# Nanobody design review: TonB C-terminal domain-containing protein

The target is a TonB C-terminal domain-containing protein from Methylobacteriaceae.

Target sequence: MFLTPAGASAQTRVTPEVREWLSALVAKVATAVKVTRPTPGKRRPVVVEVRVVVAADGTLRDVSVERGSGSRRTDESALAAVMAAAPFGPPPKELLARDGTADLSFPMELAHRR

Starting nanobody, numbered sequentially along the chain: DVQLVESGGGLVQPGGSLRLSCAASGFTFSDATMGWFRQAPGKEREFIGAITLYSGITYYAVSEKGRFTISRDNSKNTLYLQMNSLRPEDTAVYYCAARKSMGMLRQPEDADYWGQGTLVTVSS

The predicted pose of the binder on its target:
């Protein structure tokens, strides 16, 4: 799972505090994702790109689909996982935009259930 | 044209119940996150709760936990709000809202479409 802060500039410094906070967010989302084993011999990840907006107090302000997987069921599962993983804890100030939110976009890999 | 039409508002005594309906047309109802907001006189429009497309996941404002139930009937293009144990502070205009994109519906700016509202008055 790769995290790209959508609201942060490309020049945002990745401090130890930012790295720790992003790692904690990734861990919470990963725990909330229902993972199924891939079919033996092949990997077929389904990717949903989500946008997550976290308030200064660490609460989830918004989650939405930036780029769908082609499956509305899978896309809805991605949003549900992010909502279940909230709250995320206060973001470091380096990640906060002028409106006091951290705005992140990242791909989520989900396994299809058959 | 998109239309959301709320109904079922009225006068009810404290402790009573009401069921609000929102009839939707002009968009694919099953593709939208649907929700309810309300606005008391002199206050900002506040979130009540929302329900997702076809998985039926609901989420509510913390203050409304346990008293209100949101449901949807995709075959009738209708959103419902069951309100129980009503209190005078629930007096407000109740609005149906839709977000056509897949995402949270929790703030007024998340909604793409709004109904005209239905008045609920809770009073002796």
């Amino acid at each position: 799972m790769f995290l790209t802060p959508a609201g942060a500039s490309a020049q945002t410094r990745v401090t130890p505090e930012v790295r720790e906070w992003l790692s904690a967010l990734v861990a919470k989302v990963a725990t909330a994702v229902k993972v199924t084993r891939p079919t033996p011999g092949k990997r077929r990840p389904v990717v949903v790109e989500v946008r997550v907006v976290v308030a200064a107090d660490g609460t989830l302000r918004d989650v939405s689909v930036e780029r769908g997987s082609g499956s509305r069921r899978t896309d809805e599962s991605a949003l549900a996982a992010v909502m279940a993983a909230a709250p995320f804890g206060p973001p470091p100030k380096e990640l906060l935009a002028r409106d006091g939110t951290a705005d992140l976009s990242f791909p989520m890999e989900l396994a299809h259930r058959r | 044209d998109v239309q959301l039409v709320e109904s079922g508002g009225g006068l009810v005594q404290p402790g009573g119940s009401l069921r609000l309906s929102c009839a939707a047309s002009g968009f694919t109802f099953s593709d939208a996150t649907m929700g309810w907001f309300r606005q008391a006189p002199g206050k900002e429009r506040e979130f009540i709760g929302a329900i997702t497309l076809y998985s039926g996941i609901t989420y509510y404002a913390v203050s409304e936990k346990g008293r209100f139930t949101i449901s949807r009937d995709n075959s009738k293009n209708t959103l419902y709000l069951q309100m129980n144990s009503l209190r005078p502070e629930d007096t407000a205009v109740y609005y149906c809202a839709a977000r056509k994109s897949m995402g949270m519906l929790r703030q007024p700016e998340d909604a793409d479409y709004w109904g005209q509202g239905t008045l609920v008055t809770v009073s002796s």

All structures and binding effects described here are computed predictions, not measurements.

## The CDR2 flank and CDR3 near target D62 and M83

The starting design serves as the first lead. The first candidate makes Y59R in CDR2, replacing a tyrosine that rests against target M83. Predicted affinity falls sharply, and the binder can no longer be placed reliably. A charged arginine is probably a poor substitute for an aromatic ring beside nonpolar methionine.

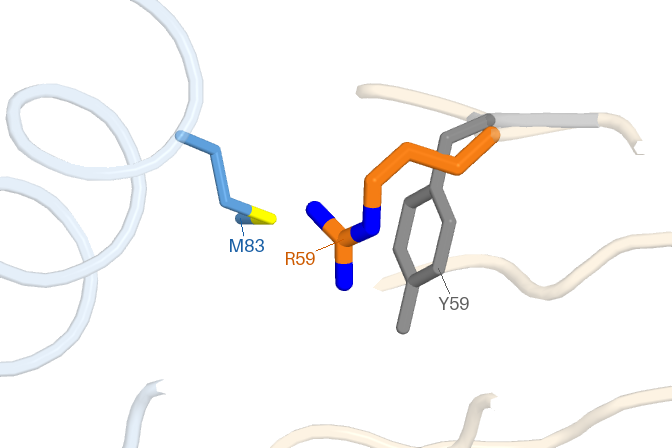
Y59R near target M83, overlaid on the earlier pose, with the old side chain gray, the new one orange and target residues blue. Throughout, dashed lines are the polar contacts of just the one model drawn; only those that persist from model to model count as bonds in the text.

In CDR3, R99K exchanges an arginine that forms a salt bridge with target D62. Predicted affinity is about the same, and the current lead stays. The lysine has no steady partner, and contacts shift elsewhere: binder T52 and I57 reach target M83, while binder M102 loses its backbone hydrogen bond to target V65. In this background, the gains may offset the losses.

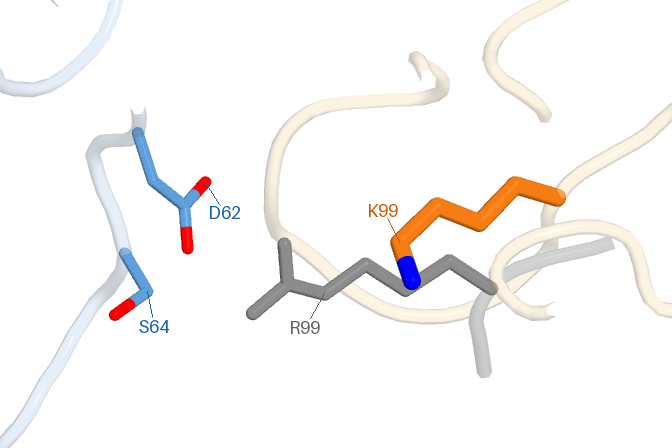
R99K with target D62 and S64.

M104F alters a CDR3 methionine that lies against target L60, D62, V63 and M83 and pairs its backbone with that of V63. The candidate is expected to be a weaker binder. Its pose is uncertain, but a rigid ring may fit this surface less readily than a flexible chain.

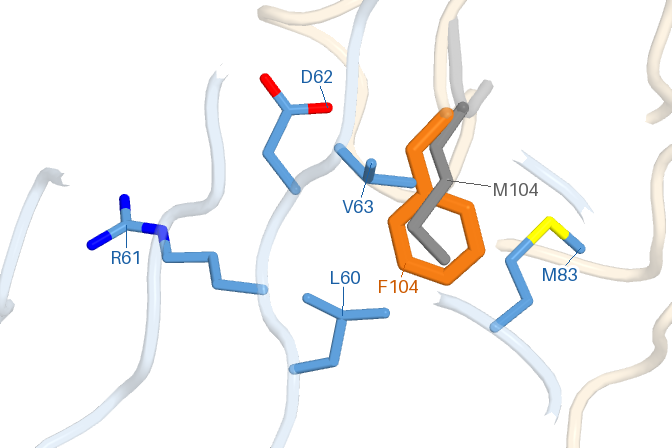
M104F with target L60, R61, D62, V63 and M83.

M104L puts leucine in place of the same methionine. Predicted affinity holds roughly level, so M104 is retained. Leucine loses touch with target L60 but preserves the other packing and the backbone bond, suggesting that an aliphatic chain of similar size is enough.

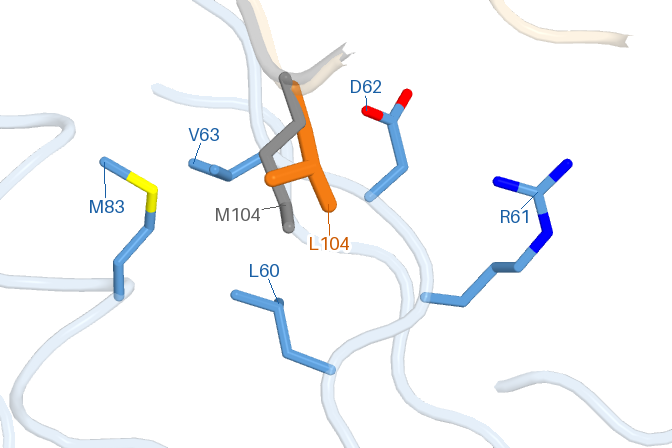
M104L with target L60, R61, D62, V63 and M83.

R99E reverses the charge of the arginine paired with target D62. Predicted affinity is much lower, and no dependable pose emerges. The likely cause is repulsion between glutamate and the target's aspartate, which neither arginine nor lysine would face.

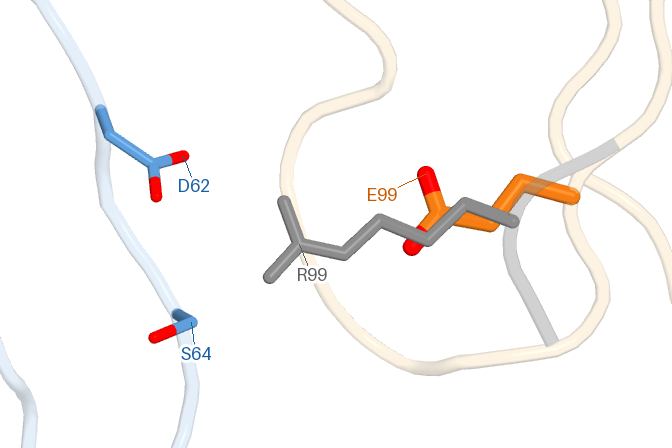
R99E with target D62 and S64.

## CDR3 between the target's strand and helix

The next candidate combines R99T, M102F and R106P. Binder R99 pairs with target D62, and R106 hydrogen-bonds to the backbone of target L60. Binder M102 makes a backbone bond to target V65 and nestles between that strand residue and R72, D75, E76 and L79 of the target's helix. Predicted affinity falls steeply. With no reliable pose and several interactions at stake, the loss cannot be assigned to one substitution.

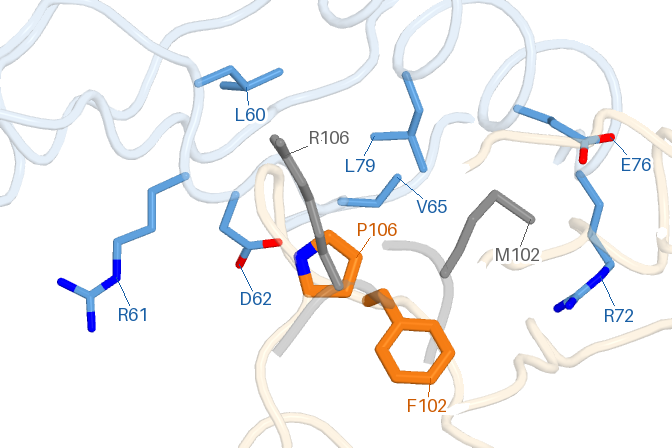
M102F and R106P overlaid on the earlier pose, with target residues including L60, V65, R72 and L79.

G103V adds a side chain to a CDR3 glycine that only grazes target V63, S64 and L79. This is expected to be a far weaker binder, and its placement is unresolved. Both neighbors of the glycine bond to the target strand's backbone, so the loop probably runs too close to admit valine.

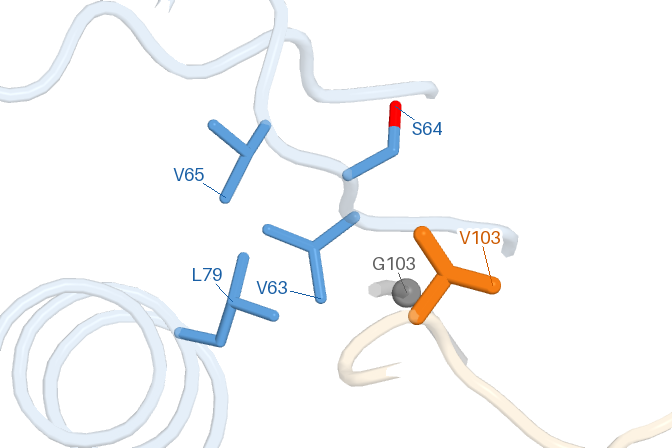
G103V with target V63, S64, V65 and L79.

G103F places an aromatic ring at the same lightly touching glycine. Predicted affinity is again far lower, with no trustworthy pose. Together, these results suggest that the position needs glycine's small size or its backbone freedom.

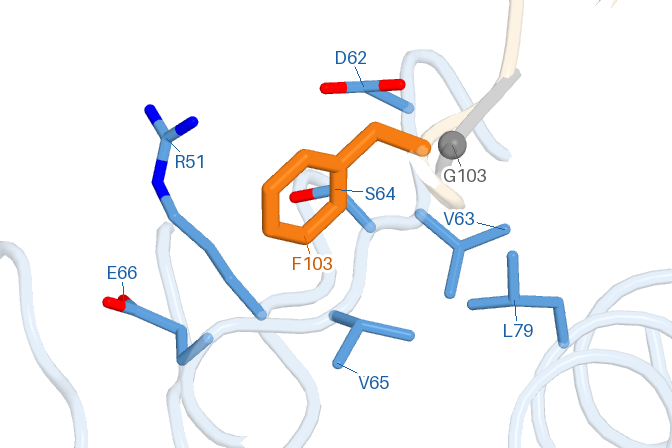
G103F overlaid on the earlier pose, with target residues including V63, S64, V65 and L79.

M102Y changes only the methionine between target V65 and the helix. Predicted affinity falls, leaving the starting design as the current lead. The new contacts cannot be read with confidence, though tyrosine may be too bulky for the space.

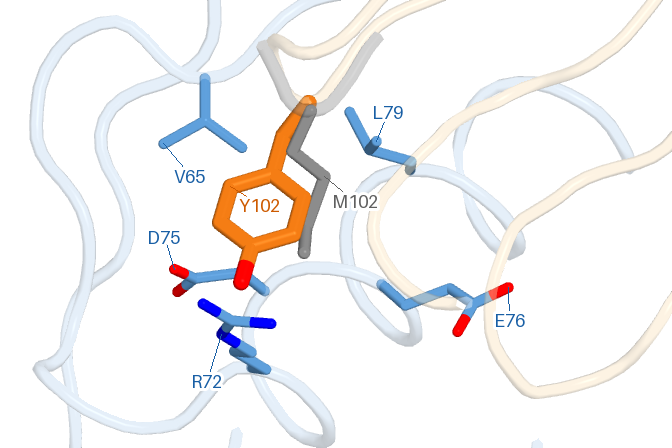
M102Y with target V65, R72, D75, E76 and L79.

M102N gives that same site a shorter, polar side chain. Predicted affinity rises sharply, and this candidate becomes the current lead. Asparagine touches target V65 and hydrogen-bonds to its backbone but gives up the helix contacts. Meanwhile, binder S30 gains a backbone hydrogen bond to target R72, and binder S55 and I57 settle against target E76. A shorter residue may let the neighboring loops seat better.

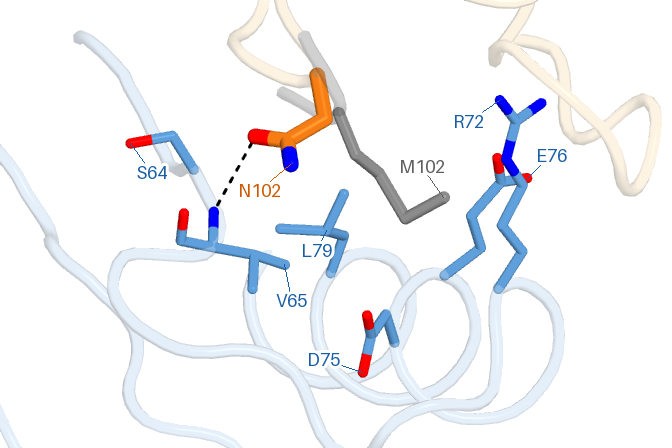
M102N with target S64, V65, R72, D75, E76 and L79.

N102I replaces the new asparagine, whose contacts center on target V65, with a branched hydrophobic residue. Predicted affinity is higher still, and I102 is carried forward. Isoleucine restores backbone pairing with target V65 and reaches R72, D75, E76 and L79 on the helix. Methionine has the same partners, so the advantage plausibly comes from filling the site with a more compact, less flexible chain.

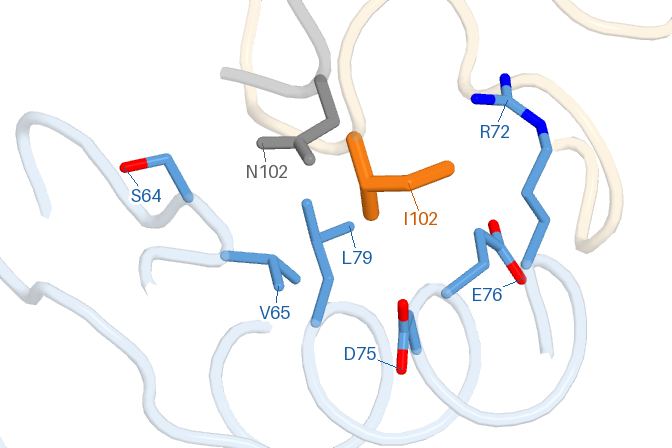
N102I with target S64, V65, R72, D75, E76 and L79.

Next door in CDR3, S101K replaces a serine that has no persistent contact with the target. Predicted affinity falls a long way, and the current lead is unchanged. Lysine does form a salt bridge with target E66, while the CDR1 and CDR2 contacts along the helix rearrange. These changes do not clearly explain the loss, and they show that an added salt bridge need not improve a design.

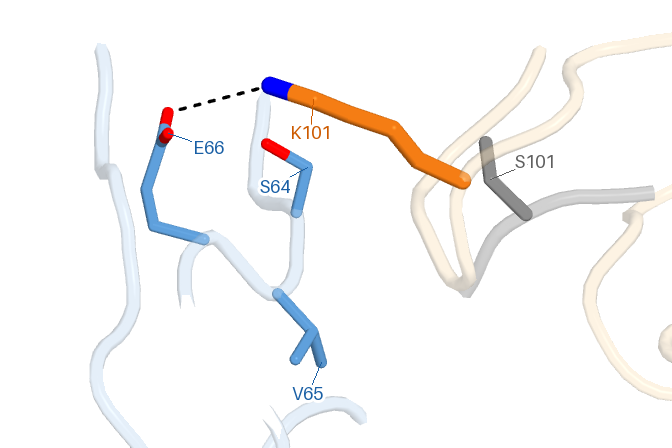
S101K with target S64, V65 and E66.

## The helix face and the rim around target R61 and D62

D31S, Y54F and M104F together span all three CDRs. Binder D31 makes a backbone hydrogen bond to target R72, while Y54 hydrogen-bonds to that arginine and lies against target R72, R73 and E76. Binder M104 occupies the patch around target V63 and M83. The result is expected to be a much weaker binder and has no reliable pose. M104F may contribute, given its earlier result, but the other substitutions are not tested alone.

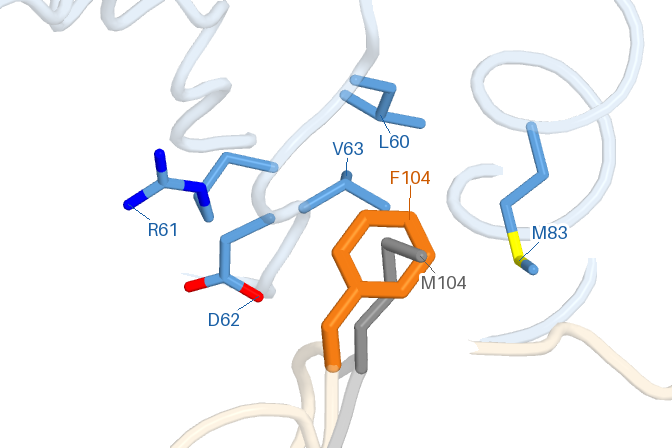
M104F overlaid on the earlier pose, with target L60, R61, D62, V63 and M83.

Another candidate joins L53A in CDR2 with S101K and D110Y in CDR3. Binder L53 leans on target E76, S101 has no steady partner, and D110 sits near the like charge of target D62. Predicted affinity rises, and all three substitutions enter the current lead.

Binder A53 now makes a backbone hydrogen bond to target E76, K101 touches target S64, and Y110 rests on target D62. Binder Y54 also gains backbone hydrogen bonds to target R73 and E76. Relief of charge repulsion and a better fit along the helix are both plausible, but neither is isolated. Since S101K alone is unfavorable, its companions apparently either outweigh it or change how it sits.

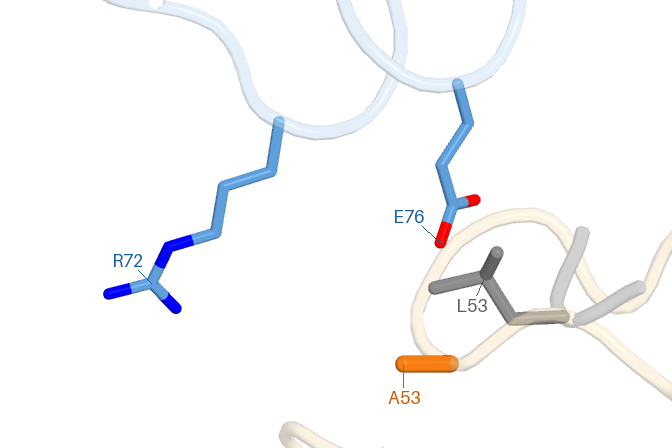
L53A with target R72 and E76.

Q107N shortens a CDR3 glutamine that lies against target R61. Predicted affinity is essentially unchanged, and the current lead keeps glutamine. Asparagine only brushes the arginine, suggesting that this contact contributes little.

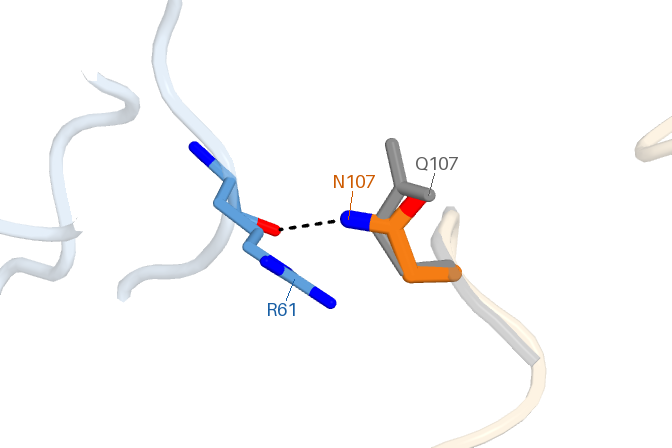
Q107N with target R61.

T52Y, S55K and G103V come as a set. In CDR2, both T52 and S55 hydrogen-bond to target E76, while G103 in CDR3 sits lightly against target V63, S64 and L79. Predicted affinity is far lower, and the binding geometry is uncertain. G103V could account for this, judging by its earlier effect. Replacing the small hydroxyl residues around the glutamate may add to the cost.

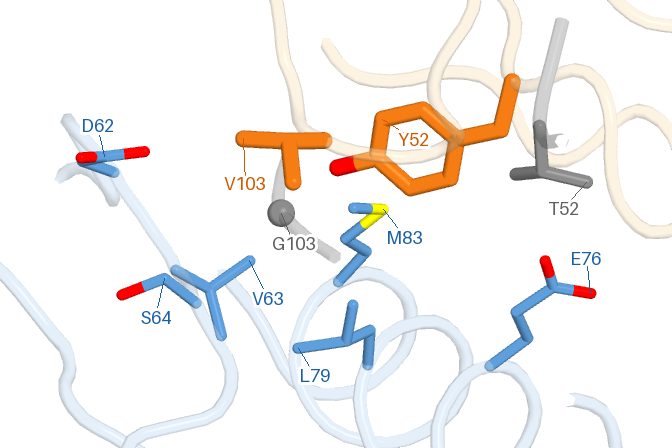
G103V and T52Y with target D62, V63, S64, E76, L79 and M83.

G56N alters a CDR2 glycine in marginal contact with target E76. Predicted affinity stays about level, and the substitution is not adopted. Asparagine finds no lasting partner, and binder I102 loses its contact with target E76. This position probably has room for a side chain because it lies at the edge of the interface.

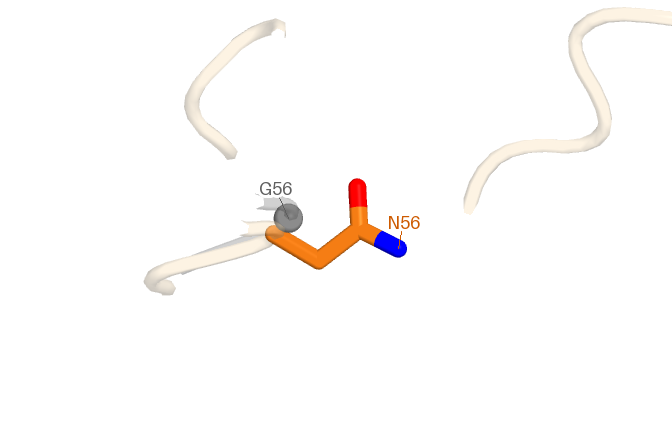
G56N, with no target residue close enough to be drawn.

R99K is now made in the current lead, where the arginine still forms its salt bridge with target D62. This time the candidate is expected to be a weaker binder, so R99 remains. Lysine keeps the bridge and binder Y110 gains a contact with target R61, so the contacts offer no clear explanation. Arginine's broader charged group may matter more in these altered surroundings than in the starting design.

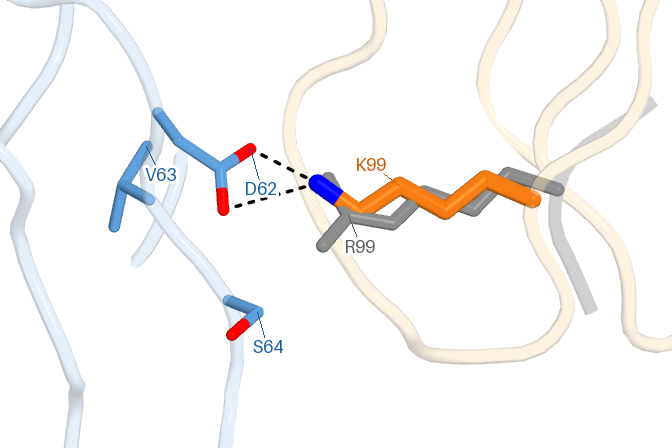
R99K with target D62, V63 and S64.

Q107S puts serine in place of the glutamine resting on target R61. Predicted affinity shows no appreciable change, and the current lead stands. Serine, like asparagine, makes only glancing contact, which points to a tolerant position.

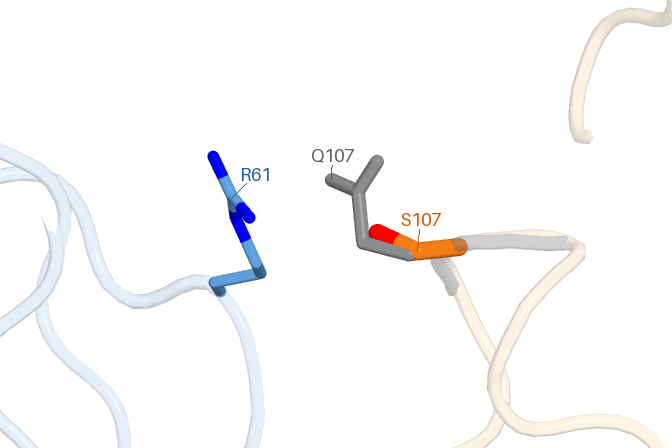
Q107S with target R61.

## The interface as a whole

The best design in the series carries L53A, S101K, M102I and D110Y relative to the start. Its predicted affinity is much higher than that of the starting design, and its interface is modelled with confidence.

Final sequence: DVQLVESGGGLVQPGGSLRLSCAASGFTFSDATMGWFRQAPGKEREFIGAITAYSGITYYAVSEKGRFTISRDNSKNTLYLQMNSLRPEDTAVYYCAARKKIGMLRQPEYADYWGQGTLVTVSS

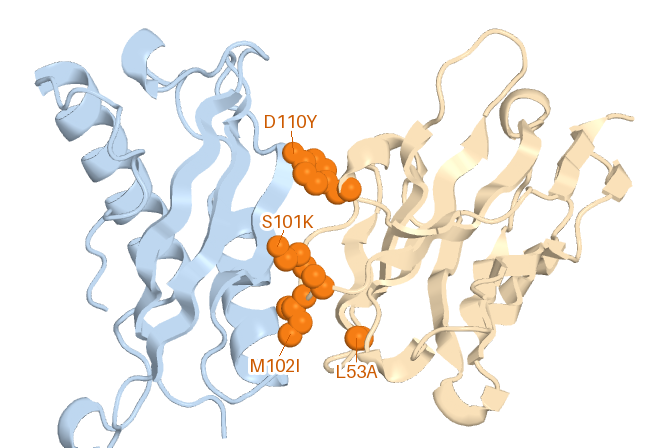
The final complex, with the target pale blue, the binder pale orange and side chains that differ from the start as orange spheres.

The predictions favor a CDR3 that pairs its backbone with target V63 and V65 through binder positions 104 and 102. Position 102 does best with a compact side chain: isoleucine ranks above asparagine, both rank well above methionine, and tyrosine ranks below it. Position 103 favors glycine, and position 104 accepts methionine or leucine. Opposite target D62, arginine is the most dependable choice at binder position 99, with lysine matching it only in the starting background.

On the helix, the favored design surrounds target E76 with hydrogen bonds from binder residues 52 to 55 and keeps binder Y59 against target M83. Binder A53, K101 and Y110 are supported only as a group. At the rim, binder E109 forms a salt bridge with target R61, though its value is untested, and binder positions 56 and 107 tolerate the small polar replacements tried.

The predictions argue against aromatic rings at binder positions 102 and 104, added bulk at 103, negative charge at 99, arginine at 59, and lysine at 101 introduced on its own.